# Substitutions in an antibody Fv modelled against a *Faecalicatena contorta* acyl carrier-related protein

The target is a peptide maturation system acyl carrier-related protein from *Faecalicatena contorta*, and the sequence used may be one domain of it. The site is largely helical, with hydrophobic side chains lying beside charged ones.

Target sequence: MCTINEFNKIMVKRSGIDFSQNTQLWNTPLLGNELNIPVRELILIYFDIESVFKFKVPEDEIIEGCFKTYDSILKMIKKYVTLEY

Starting Fv: VH: DVQLQESGPSLVKPSQTLSLTCSVTGDSKKEIYWSWIRKFPGNRLEYMGYVKDDGSTVYNPSLKSRISITRDTSKNQYYLDLNSVTTEDTATYYCANYGLDYWGQGTLVTVSA VL: DIVLTQSPATLSVTPGNSVSLSCRASQSVIFGLHWYQQKSHESPRLLIKAISIRVSGIPSRFSGSGSGTDFTLSINSVETEDFGMYFCQQMFSEPPTFGGGTKLEIK

Modelled complex:
């Protein structure tokens, strides 16, 4: 299982949150007051995703707000990466 | 909340080392990067660099040969040393967290003979 | 280094009117663009993070917008307490850099 496990490693590294154990947070805004992840850490998540999953995030995804939540990022990764089980 | 306060001399002579301390109080456990920023006369801001909790640093290339940022985690203090200062280093110096949402009050340092 | 160009350098406004402040980046900063206010004798205060997210405690008359390289801070119905300097800042690429600022002053 590559995609979700690797994404969760990035998120623990950068946010300190294990989203696999906190599914209630999947749709909570990452930069909002509850999670309040620093913007620089979210940029590092962006770079880690490109490095780990070997694709360039299209600018349209960023404009559409794909980096708002854990769930929206995961959905974007699944769209551009051939998933392994 | 996090509170930051700069301390150090307000007057430094050219060619000396400018040394400042940032003291951090409050709930700082989420912060792993600590920054120094300065504001020149004329309202220009310059990001000087940061230190991480592990002691690693990133410096503005314009200052790389002169700057040192260090930490003492037991005192929750962070230090700026700027070597070989000139009158062009006259500025208000701030410490802040990396996200720049917590700033110290700033300290004016004048470099004058 | 990423250069941030703010315009205008000075903006004179009568309280109650609305204004827009511009910040242009020399390359894309993704969502790593922030806006600060600094009044005389005060430390900078973060107003807007990540282009458009208002920080807790910032009045709703402040808003941020833009994408790519062109960004705007809007202030609806300027109040007398809003006069001072406004800076944009990028934290996409190291070193982080600031714009030259826009001075908002009473007309």
């Amino acid at each position: 299982m590559c995609t979700i496990n690797e994404f969760n490693k990035i998120m623990v590294k950068r946010s300190g949150i294990d989203f696999s154990q906190n599914t209630q947070l999947w749709n909570t805004p990452l930069l909002g007051n509850e999670l309040n992840i620093p913007v620089r850490e979210l940029i590092l998540i962006y770079f880690d995703i490109e490095s780990v999953f070997k694709f360039k995030v299209p600018e349209d995804e960023i404009i559409e707000g794909c980096f708002k939540t854990y769930d929206s990022i995961l959905k974007m990764i699944k769209k551009y990466v051939t998933l392994e089980y | 909340d996090v509170q930051l306060q700069e301390s150090g001399p307000s007057l430094v002579k050219p060619s000396q080392t400018l040394s400042l301390t940032c003291s951090v109080t409050g709930d700082s456990k989420k912060e792993i990067y600590w920054s120094w920023i300065r504001k020149f006369p004329g309202n220009r801001l310059e990001y000087m660099g940061y230190v991480k909790d592990d002691g690693s640093t990133v410096y503005n290339p314009s200052l790389k040969s002169r700057i040192s940022i260090t930490r003492d985690t037991s005192k929750n203090q962070y230090y700026l040393d700027l070597n070989s200062v000139t009158t062009e280093d006259t500025a208000t110096y701030y410490c802040a967290n990396y996200g720049l949402d917590y700033w110290g009050q700033g300290t004016l340092v004048t470099v004058s003979a | 280094d990423i250069v941030l160009t703010q315009s205008p350098a000075t903006l004179s406004v009568t309280p109650g009117n609305s204004v827009s402040l511009s910040c242009r980046a020399s390359q894309s900063v993704i969502f790593g663009l922030h806006w600060y206010q600094q009044k005389s004798h005060e430390s900078p205060r973060l107003l807007i993070k990540a282009i458009s997210i208002r920080v807790s405690g910032i009045p709703s008359r402040f808003s941020g917008s833009g994408s790519g390289t062109d960004f705007t801070l809007s202030i609806n119905s300027v109040e007398t307490e809003d006069f001072g300097m406004y800076f944009c800042q990028q934290m996409f690429s190291e070193p982080p850099t600031f714009g030259g600022g826009t001075k908002l002053e009473i007309k």

Binder residues carry the prefix H: (heavy chain) or L: (light chain), and target residues carry none. Numbering is sequential along each chain and follows no antibody scheme. All structures and binding effects are computed estimates that await experimental testing.

In the starting model, L:Ile30, L:Phe31 and L:Phe92 cover a hydrophobic surface formed by Leu42, Ile43, Tyr46, Phe47, Ile62 and Phe67. L:His34, L:Lys49, L:Ala50 and L:Ile53 gather around Val39 and Leu31, while Arg40 lies against H:Tyr98 and forms a salt bridge with L:Glu94. Each candidate is built from and compared with the reference, meaning the best design so far.

## L:p.Lys49Gln + L:p.Ser56Thr

Once L:p.Lys49Gln + L:p.Ser56Thr is introduced, the predicted interaction with the target weakens. The framework residue L:Lys49 hydrogen-bonds to Asn36 and the Leu31 backbone and rests against Leu31 and Val39. The shorter, neutral glutamine keeps only the Leu31 packing, and L:Ala50 and L:Ile53 lose their contacts too. L:Thr56 grazes Asn33, as the serine does.

New contacts from H:Lys30 to the Glu34 backbone and from L:Phe31 to Tyr46 do not compensate. Losing the lysine is the probable cause, although it is not tested alone. The starting design remains the reference.

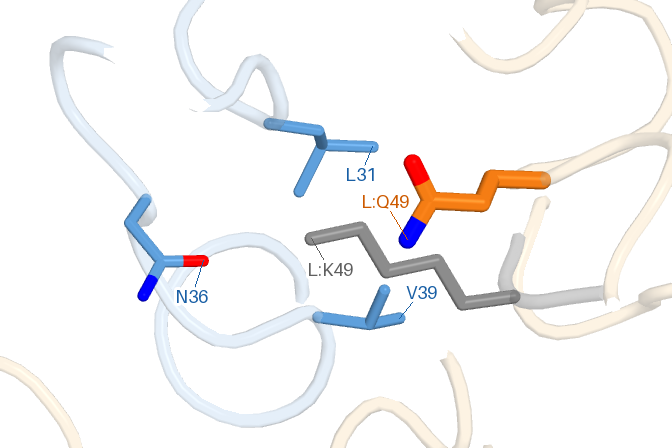
L:p.Lys49Gln is shown with Leu31, Asn36 and Val39, with the old side chain gray, the new one orange and target residues blue. Only one of the repeated predictions is pictured each time, with dashes for its possible hydrogen bonds; the text counts only contacts that most of the models share.

## L:p.Met91Leu

If L:p.Met91Leu is made, binding is predicted to be better. This CDR-L3 position keeps its backbone hydrogen bond to Arg40, and leucine also packs against that arginine. The branched, less flexible side chain may fit this space more closely than methionine. The candidate becomes the reference.

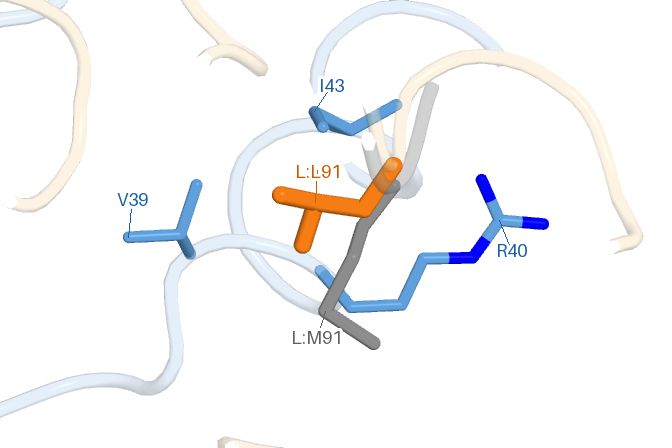
L:p.Met91Leu is shown with Val39, Arg40 and Ile43.

## L:p.Leu91Ile + L:p.Phe92Asp

Should L:p.Leu91Ile + L:p.Phe92Asp be adopted, the target is expected to be held more weakly. Both backbone hydrogen bonds to Arg40 survive, and L:Ile91 adds contacts with Val39 and Ile43. However, L:Asp92 loses all the packing of the phenyl ring against Ile43, Tyr46 and Phe47. A small, charged group probably suits this nonpolar patch poorly, although the two effects are not separated. Neither substitution is kept.

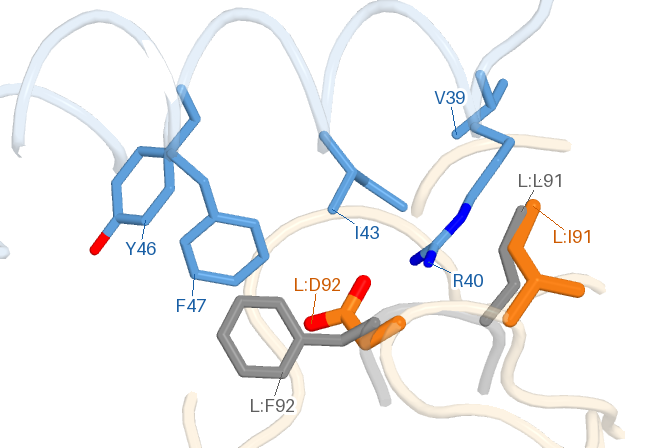
L:p.Leu91Ile + L:p.Phe92Asp is shown with Val39, Arg40, Ile43, Tyr46 and Phe47.

## L:p.Phe31Tyr

Once L:p.Phe31Tyr is introduced, the modelled interaction weakens greatly. In the reference, L:Phe31 of CDR-L1 sits among Leu42, Ile43 and Phe67. The candidate cannot be placed reliably on the target, so its contacts are unknown. One plausible explanation is that the added hydroxyl is costly to accommodate in hydrophobic surroundings. Phenylalanine is retained.

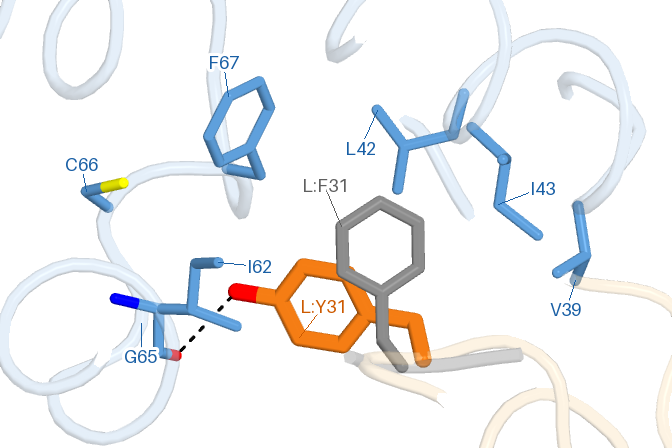
L:p.Phe31Tyr is shown with target residues including Leu42, Ile43, Ile62 and Phe67.

## L:p.Ile53Phe + L:p.Phe92Tyr

If L:p.Ile53Phe + L:p.Phe92Tyr is made, binding is expected to be poorer. In CDR-L2, L:Phe53 keeps the Leu31 contact and extends to Gly32. L:Tyr92 retains the backbone bond to Arg40 and the packing against Phe47, but loses Ile43 and Tyr46. Reduced coverage of the helix may outweigh the added loop contact. The reference is unchanged.

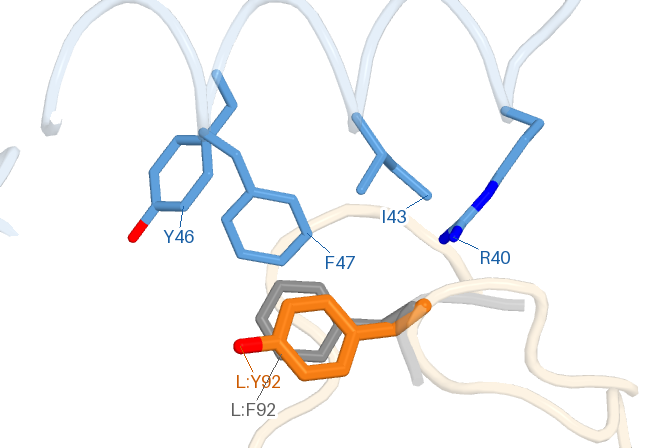
L:p.Phe92Tyr is shown with Arg40, Ile43, Tyr46 and Phe47.

## L:p.Phe31Met + L:p.Ala50Trp

Should L:p.Phe31Met + L:p.Ala50Trp be adopted, the target is predicted to be held far more weakly. The pair removes the ring that meets Leu42, Ile43 and Phe67 and puts a bulky indole where L:Ala50 touches Val39. No dependable model of the complex emerges, so lost packing, crowding or both could be responsible. The candidate is set aside.

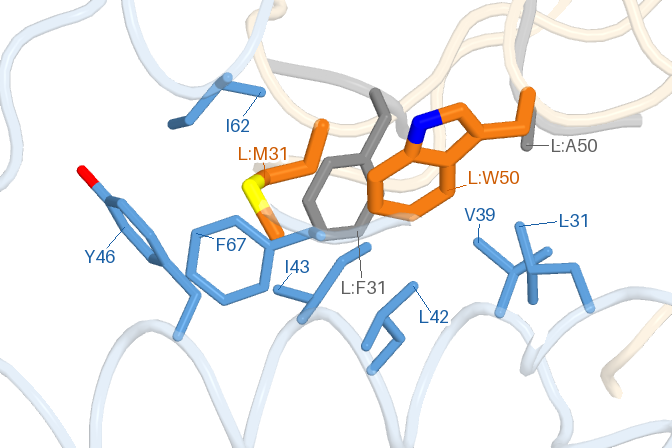
L:p.Phe31Met + L:p.Ala50Trp is shown with target residues including Val39, Leu42, Ile43 and Phe67.

## L:p.His34Trp

Once L:p.His34Trp is introduced, the computed interaction weakens. Both side chains contact Val39 from CDR-L1, but with tryptophan, L:Lys49 no longer packs against Val39 and L:Leu91 loses its backbone bond to Arg40. The larger ring appears to disturb its neighbours without gaining a partner. Histidine stays.

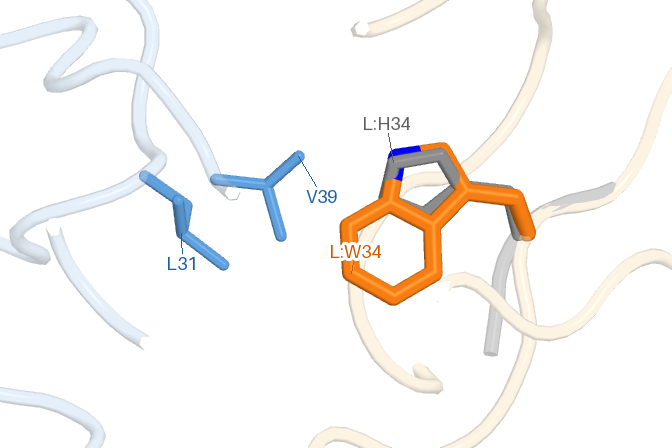
L:p.His34Trp is shown with Leu31 and Val39, with the old binder superimposed on the new pose.

## L:p.Ile30Met + L:p.Ile53Val

If L:p.Ile30Met + L:p.Ile53Val is made, predicted binding is poorer. Like the isoleucines they replace, L:Met30 in CDR-L1 meets Tyr46 and Ile62, and L:Val53 meets Leu31. The contacts therefore do not explain the decline. Both isoleucines are retained.

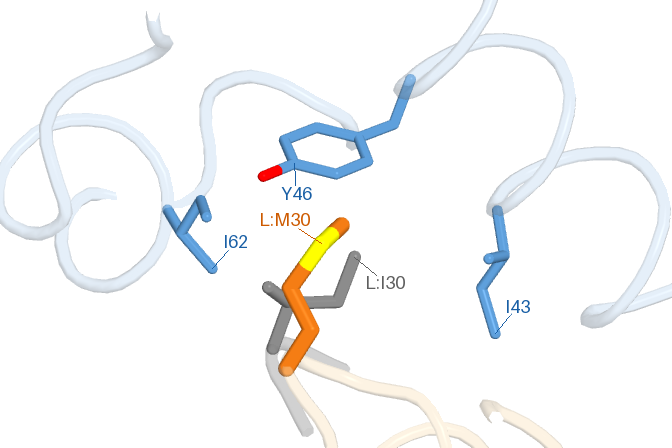
L:p.Ile30Met is shown with Ile43, Tyr46 and Ile62.

## L:p.Phe31Leu

Should L:p.Phe31Leu be adopted, a weaker hold on the target is expected. Leucine keeps Leu42 and picks up Ile62, but gives up Ile43 and Phe67. Hydrophobicity alone seems insufficient here, and the reach and flat shape of the phenyl ring probably matter. The reference stands.

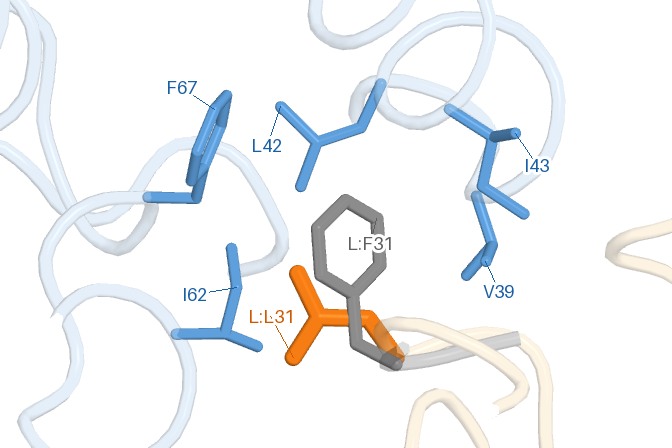
L:p.Phe31Leu is shown with Val39, Leu42, Ile43, Ile62 and Phe67.

## H:p.Gly99Asn

Once H:p.Gly99Asn is introduced, the predicted interaction strengthens. H:Gly99 in CDR-H3 has no lasting contact with the target, whereas asparagine lies against Pro38. Adding a side chain plausibly fills unused space just ahead of the target helix. This candidate becomes the reference and carries L:p.Met91Leu with it.

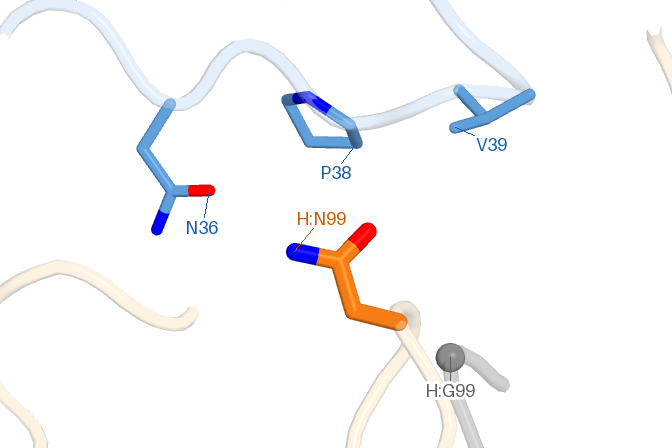
H:p.Gly99Asn is shown with Asn36, Pro38 and Val39.

## L:p.Ile30Leu

If L:p.Ile30Leu is made, binding is computed to be poorer. Both isomers contact Tyr46 and Ile62, so no lost partner accounts for the result. The β-branch of isoleucine may give a closer fit or help to shape CDR-L1. The substitution is not kept.

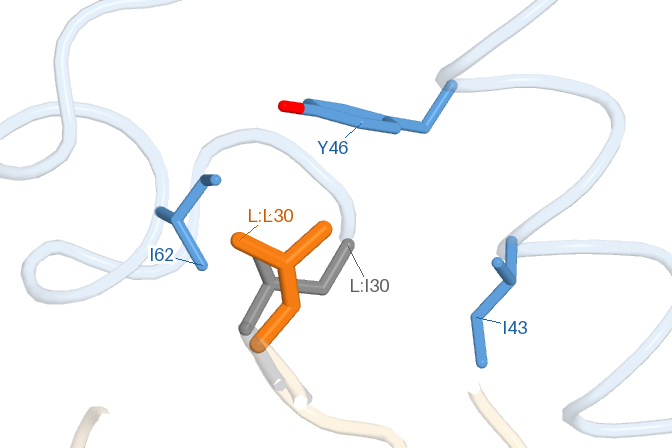
L:p.Ile30Leu is shown with Ile43, Tyr46 and Ile62.

## H:p.Ser28Val + H:p.Ile32Asn

Should H:p.Ser28Val + H:p.Ile32Asn be adopted, the target is predicted to be held more tightly. Neither CDR-H1 position makes a persistent target contact before or after the change. Elsewhere, Arg40 exchanges its backbone hydrogen bonds with L:Leu91 and L:Phe92 for a hydrogen bond with H:Tyr47 and a backbone bond with H:Tyr98, which also bonds to Glu41.

The benefit thus appears indirect, perhaps arising from an adjustment of the heavy-chain loops, and cannot be assigned to either substitution. Both enter the reference.

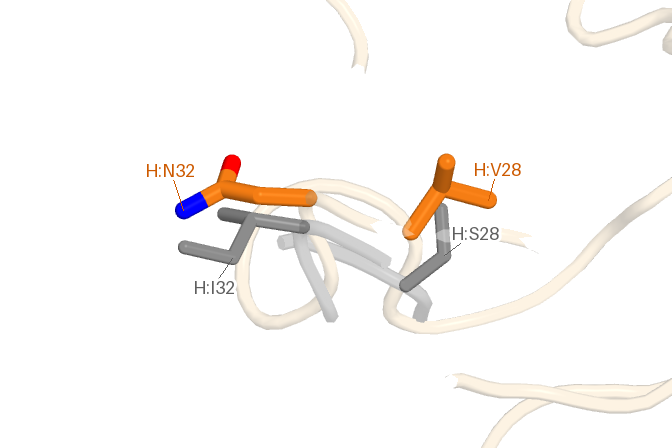
H:p.Ser28Val + H:p.Ile32Asn is shown, with no target residue near enough to be drawn.

## H:p.Tyr98Leu + L:p.Phe31Tyr

Once H:p.Tyr98Leu + L:p.Phe31Tyr is introduced, the modelled interaction weakens sharply. H:Tyr98 in CDR-H3 packs against and hydrogen-bonds with both Arg40 and Glu41, and leucine maintains none of these contacts. Arg40 also loses H:Tyr47 while regaining its backbone bond with L:Phe92. L:Tyr31 keeps Leu42 and Phe67 but trades Ile43 for Ile62.

Because L:p.Phe31Tyr alone is strongly unfavourable in an earlier reference, the cost of removing H:Tyr98 remains uncertain. Neither substitution is carried forward.

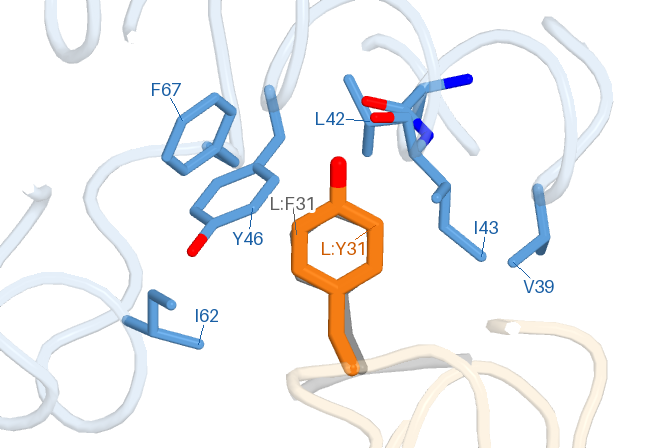
L:p.Phe31Tyr is shown with Val39, Leu42, Ile43, Tyr46, Ile62 and Phe67.

## H:p.Tyr50Arg

If H:p.Tyr50Arg is made, binding is expected to be much poorer. H:Tyr50 in CDR-H2 only brushes Arg40, but its replacement brings a second positive charge close to that residue. The binder shifts, Arg40 loses its hydrogen bonds with H:Tyr47 and H:Tyr98, and L:Phe92 parts from Tyr46. Charge repulsion is the likely cause. Tyrosine is retained.

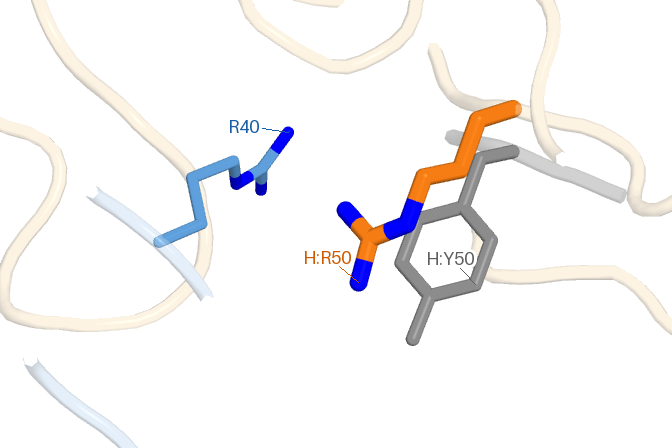
H:p.Tyr50Arg is shown with Arg40.

## H:p.Glu31Asp

Should H:p.Glu31Asp be adopted, the target is expected to be held about equally tightly. The substitution shortens a CDR-H1 side chain while preserving its charge, and neither form engages the target consistently. The reference keeps glutamate.

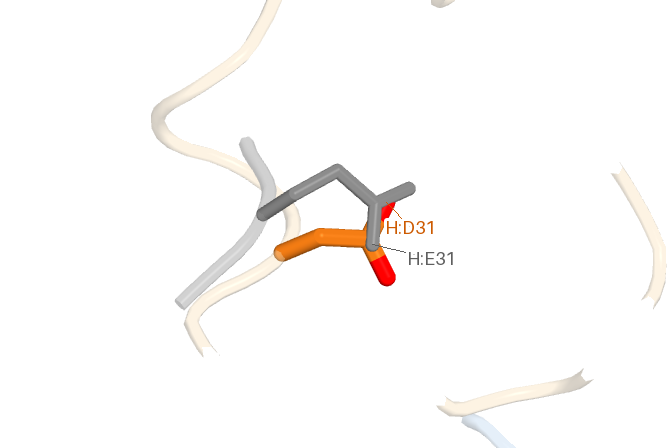
H:p.Glu31Asp is shown, with no target residue within drawing range.

## L:p.Ile51Ala + L:p.Pro96Leu

Once L:p.Ile51Ala + L:p.Pro96Leu is introduced, the computed interaction strengthens. Neither L:Ile51 nor L:Ala51 in CDR-L2 has a stable target contact, and L:Leu96 in CDR-L3 loses the proline's marginal contact with Arg40. That arginine recovers its backbone bonds with L:Leu91 and L:Phe92 at the expense of its bonds with H:Tyr47 and H:Tyr98, and L:Ile30 gains packing against Ile43.

The pair may subtly reseat the light-chain loops, although the share of each substitution is unknown. The candidate becomes the reference.

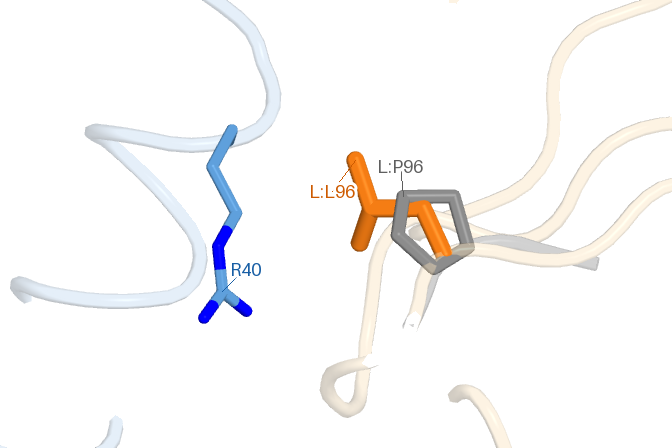
L:p.Pro96Leu is shown with Arg40.

## H:p.Tyr33Phe

If H:p.Tyr33Phe is made, binding is predicted to be comparable. H:Tyr33 in CDR-H1 only just reaches Glu41, and phenylalanine makes no sustained contact. The hydroxyl seems to contribute little in this arrangement, and the reference is unchanged.

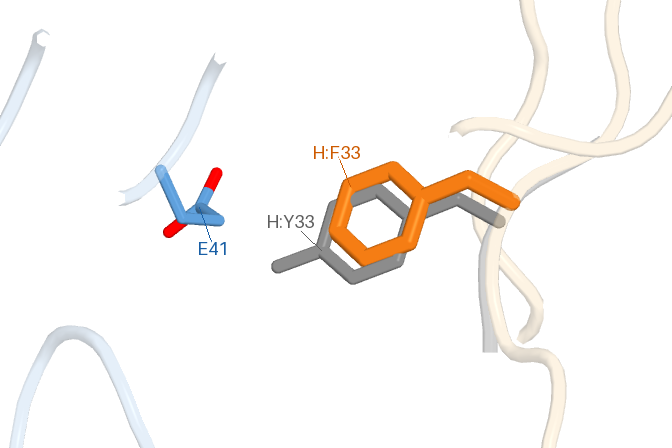
H:p.Tyr33Phe is shown with Glu41.

## H:p.Asn99Asp + L:p.Phe31Leu

Should H:p.Asn99Asp + L:p.Phe31Leu be adopted, a far weaker hold on the target is predicted. In the current reference, H:Asn99 both touches Pro38 and hydrogen-bonds to the Val39 backbone. Aspartate, which is charged and lacks the amide donor, keeps only Pro38. L:Leu31 leaves Leu42, Ile43 and Phe67 and merely skims Ile62 and Ile63, while L:Ile30 and L:Phe92 also lose Ile43.

H:Tyr33 gains a hydrogen bond to Glu41, and L:Ser28 and L:Ile30 reach Glu59, but these contacts apparently cannot replace the hydrophobic packing. The decline is larger than with L:p.Phe31Leu alone, which suggests a cost from aspartate, although the references differ. Neither substitution is kept.

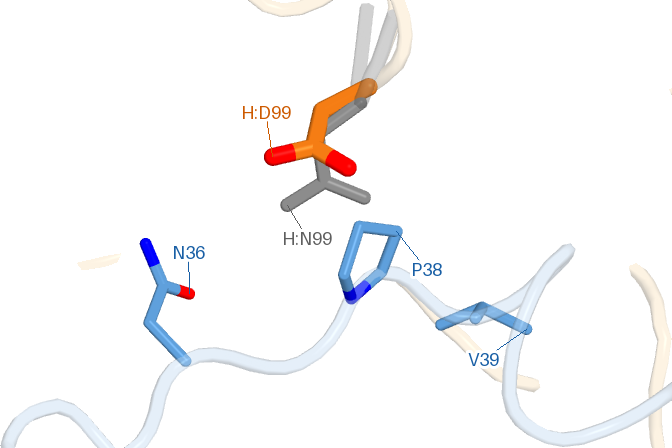
H:p.Asn99Asp is shown with Asn36, Pro38 and Val39.

## The resulting design

The best design carries H:p.Ser28Val + H:p.Ile32Asn + H:p.Gly99Asn + L:p.Ile51Ala + L:p.Met91Leu + L:p.Pro96Leu. Its predicted binding is far better than that of the starting Fv, and its interface is modelled with confidence.

Final Fv: VH: DVQLQESGPSLVKPSQTLSLTCSVTGDVKKENYWSWIRKFPGNRLEYMGYVKDDGSTVYNPSLKSRISITRDTSKNQYYLDLNSVTTEDTATYYCANYNLDYWGQGTLVTVSA VL: DIVLTQSPATLSVTPGNSVSLSCRASQSVIFGLHWYQQKSHESPRLLIKAASIRVSGIPSRFSGSGSGTDFTLSINSVETEDFGMYFCQQLFSEPLTFGGGTKLEIK

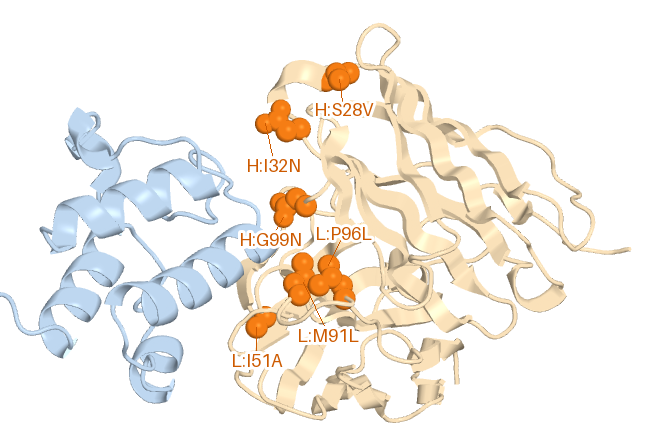
The whole final complex is shown with the target pale blue, the binder pale orange and the side chains that differ from the start as orange spheres.

## What the predictions favour

On the hydrophobic surface around Ile43, the predictions favour nonpolar side chains of particular shapes. L:Phe31 is preferred to leucine and strongly preferred to tyrosine, and L:Ile30 is preferred even to its isomer leucine. L:Phe92 covers more of the helix than aspartate or tyrosine, although that evidence comes from paired substitutions.

Around Leu31, Asn36, Pro38 and Val39, the favoured arrangement combines the long hydrogen-bond donor L:Lys49 with L:His34, L:Ala50 and L:Ile53, and adds a neutral amide at H:Asn99. Around Arg40 and Glu41, it uses the aromatic H:Tyr98, the acidic L:Glu94 and backbone bonds at L:Leu91 and L:Phe92. Improvements accompany exchanges of the Arg40 hydrogen bonds in both directions, so no single pattern appears essential, and positions without direct contact are worth exploring.

The predictions disfavour positive charge beside Arg40, tryptophan next to Val39, and polar or smaller replacements for the phenyl rings that cover Ile43.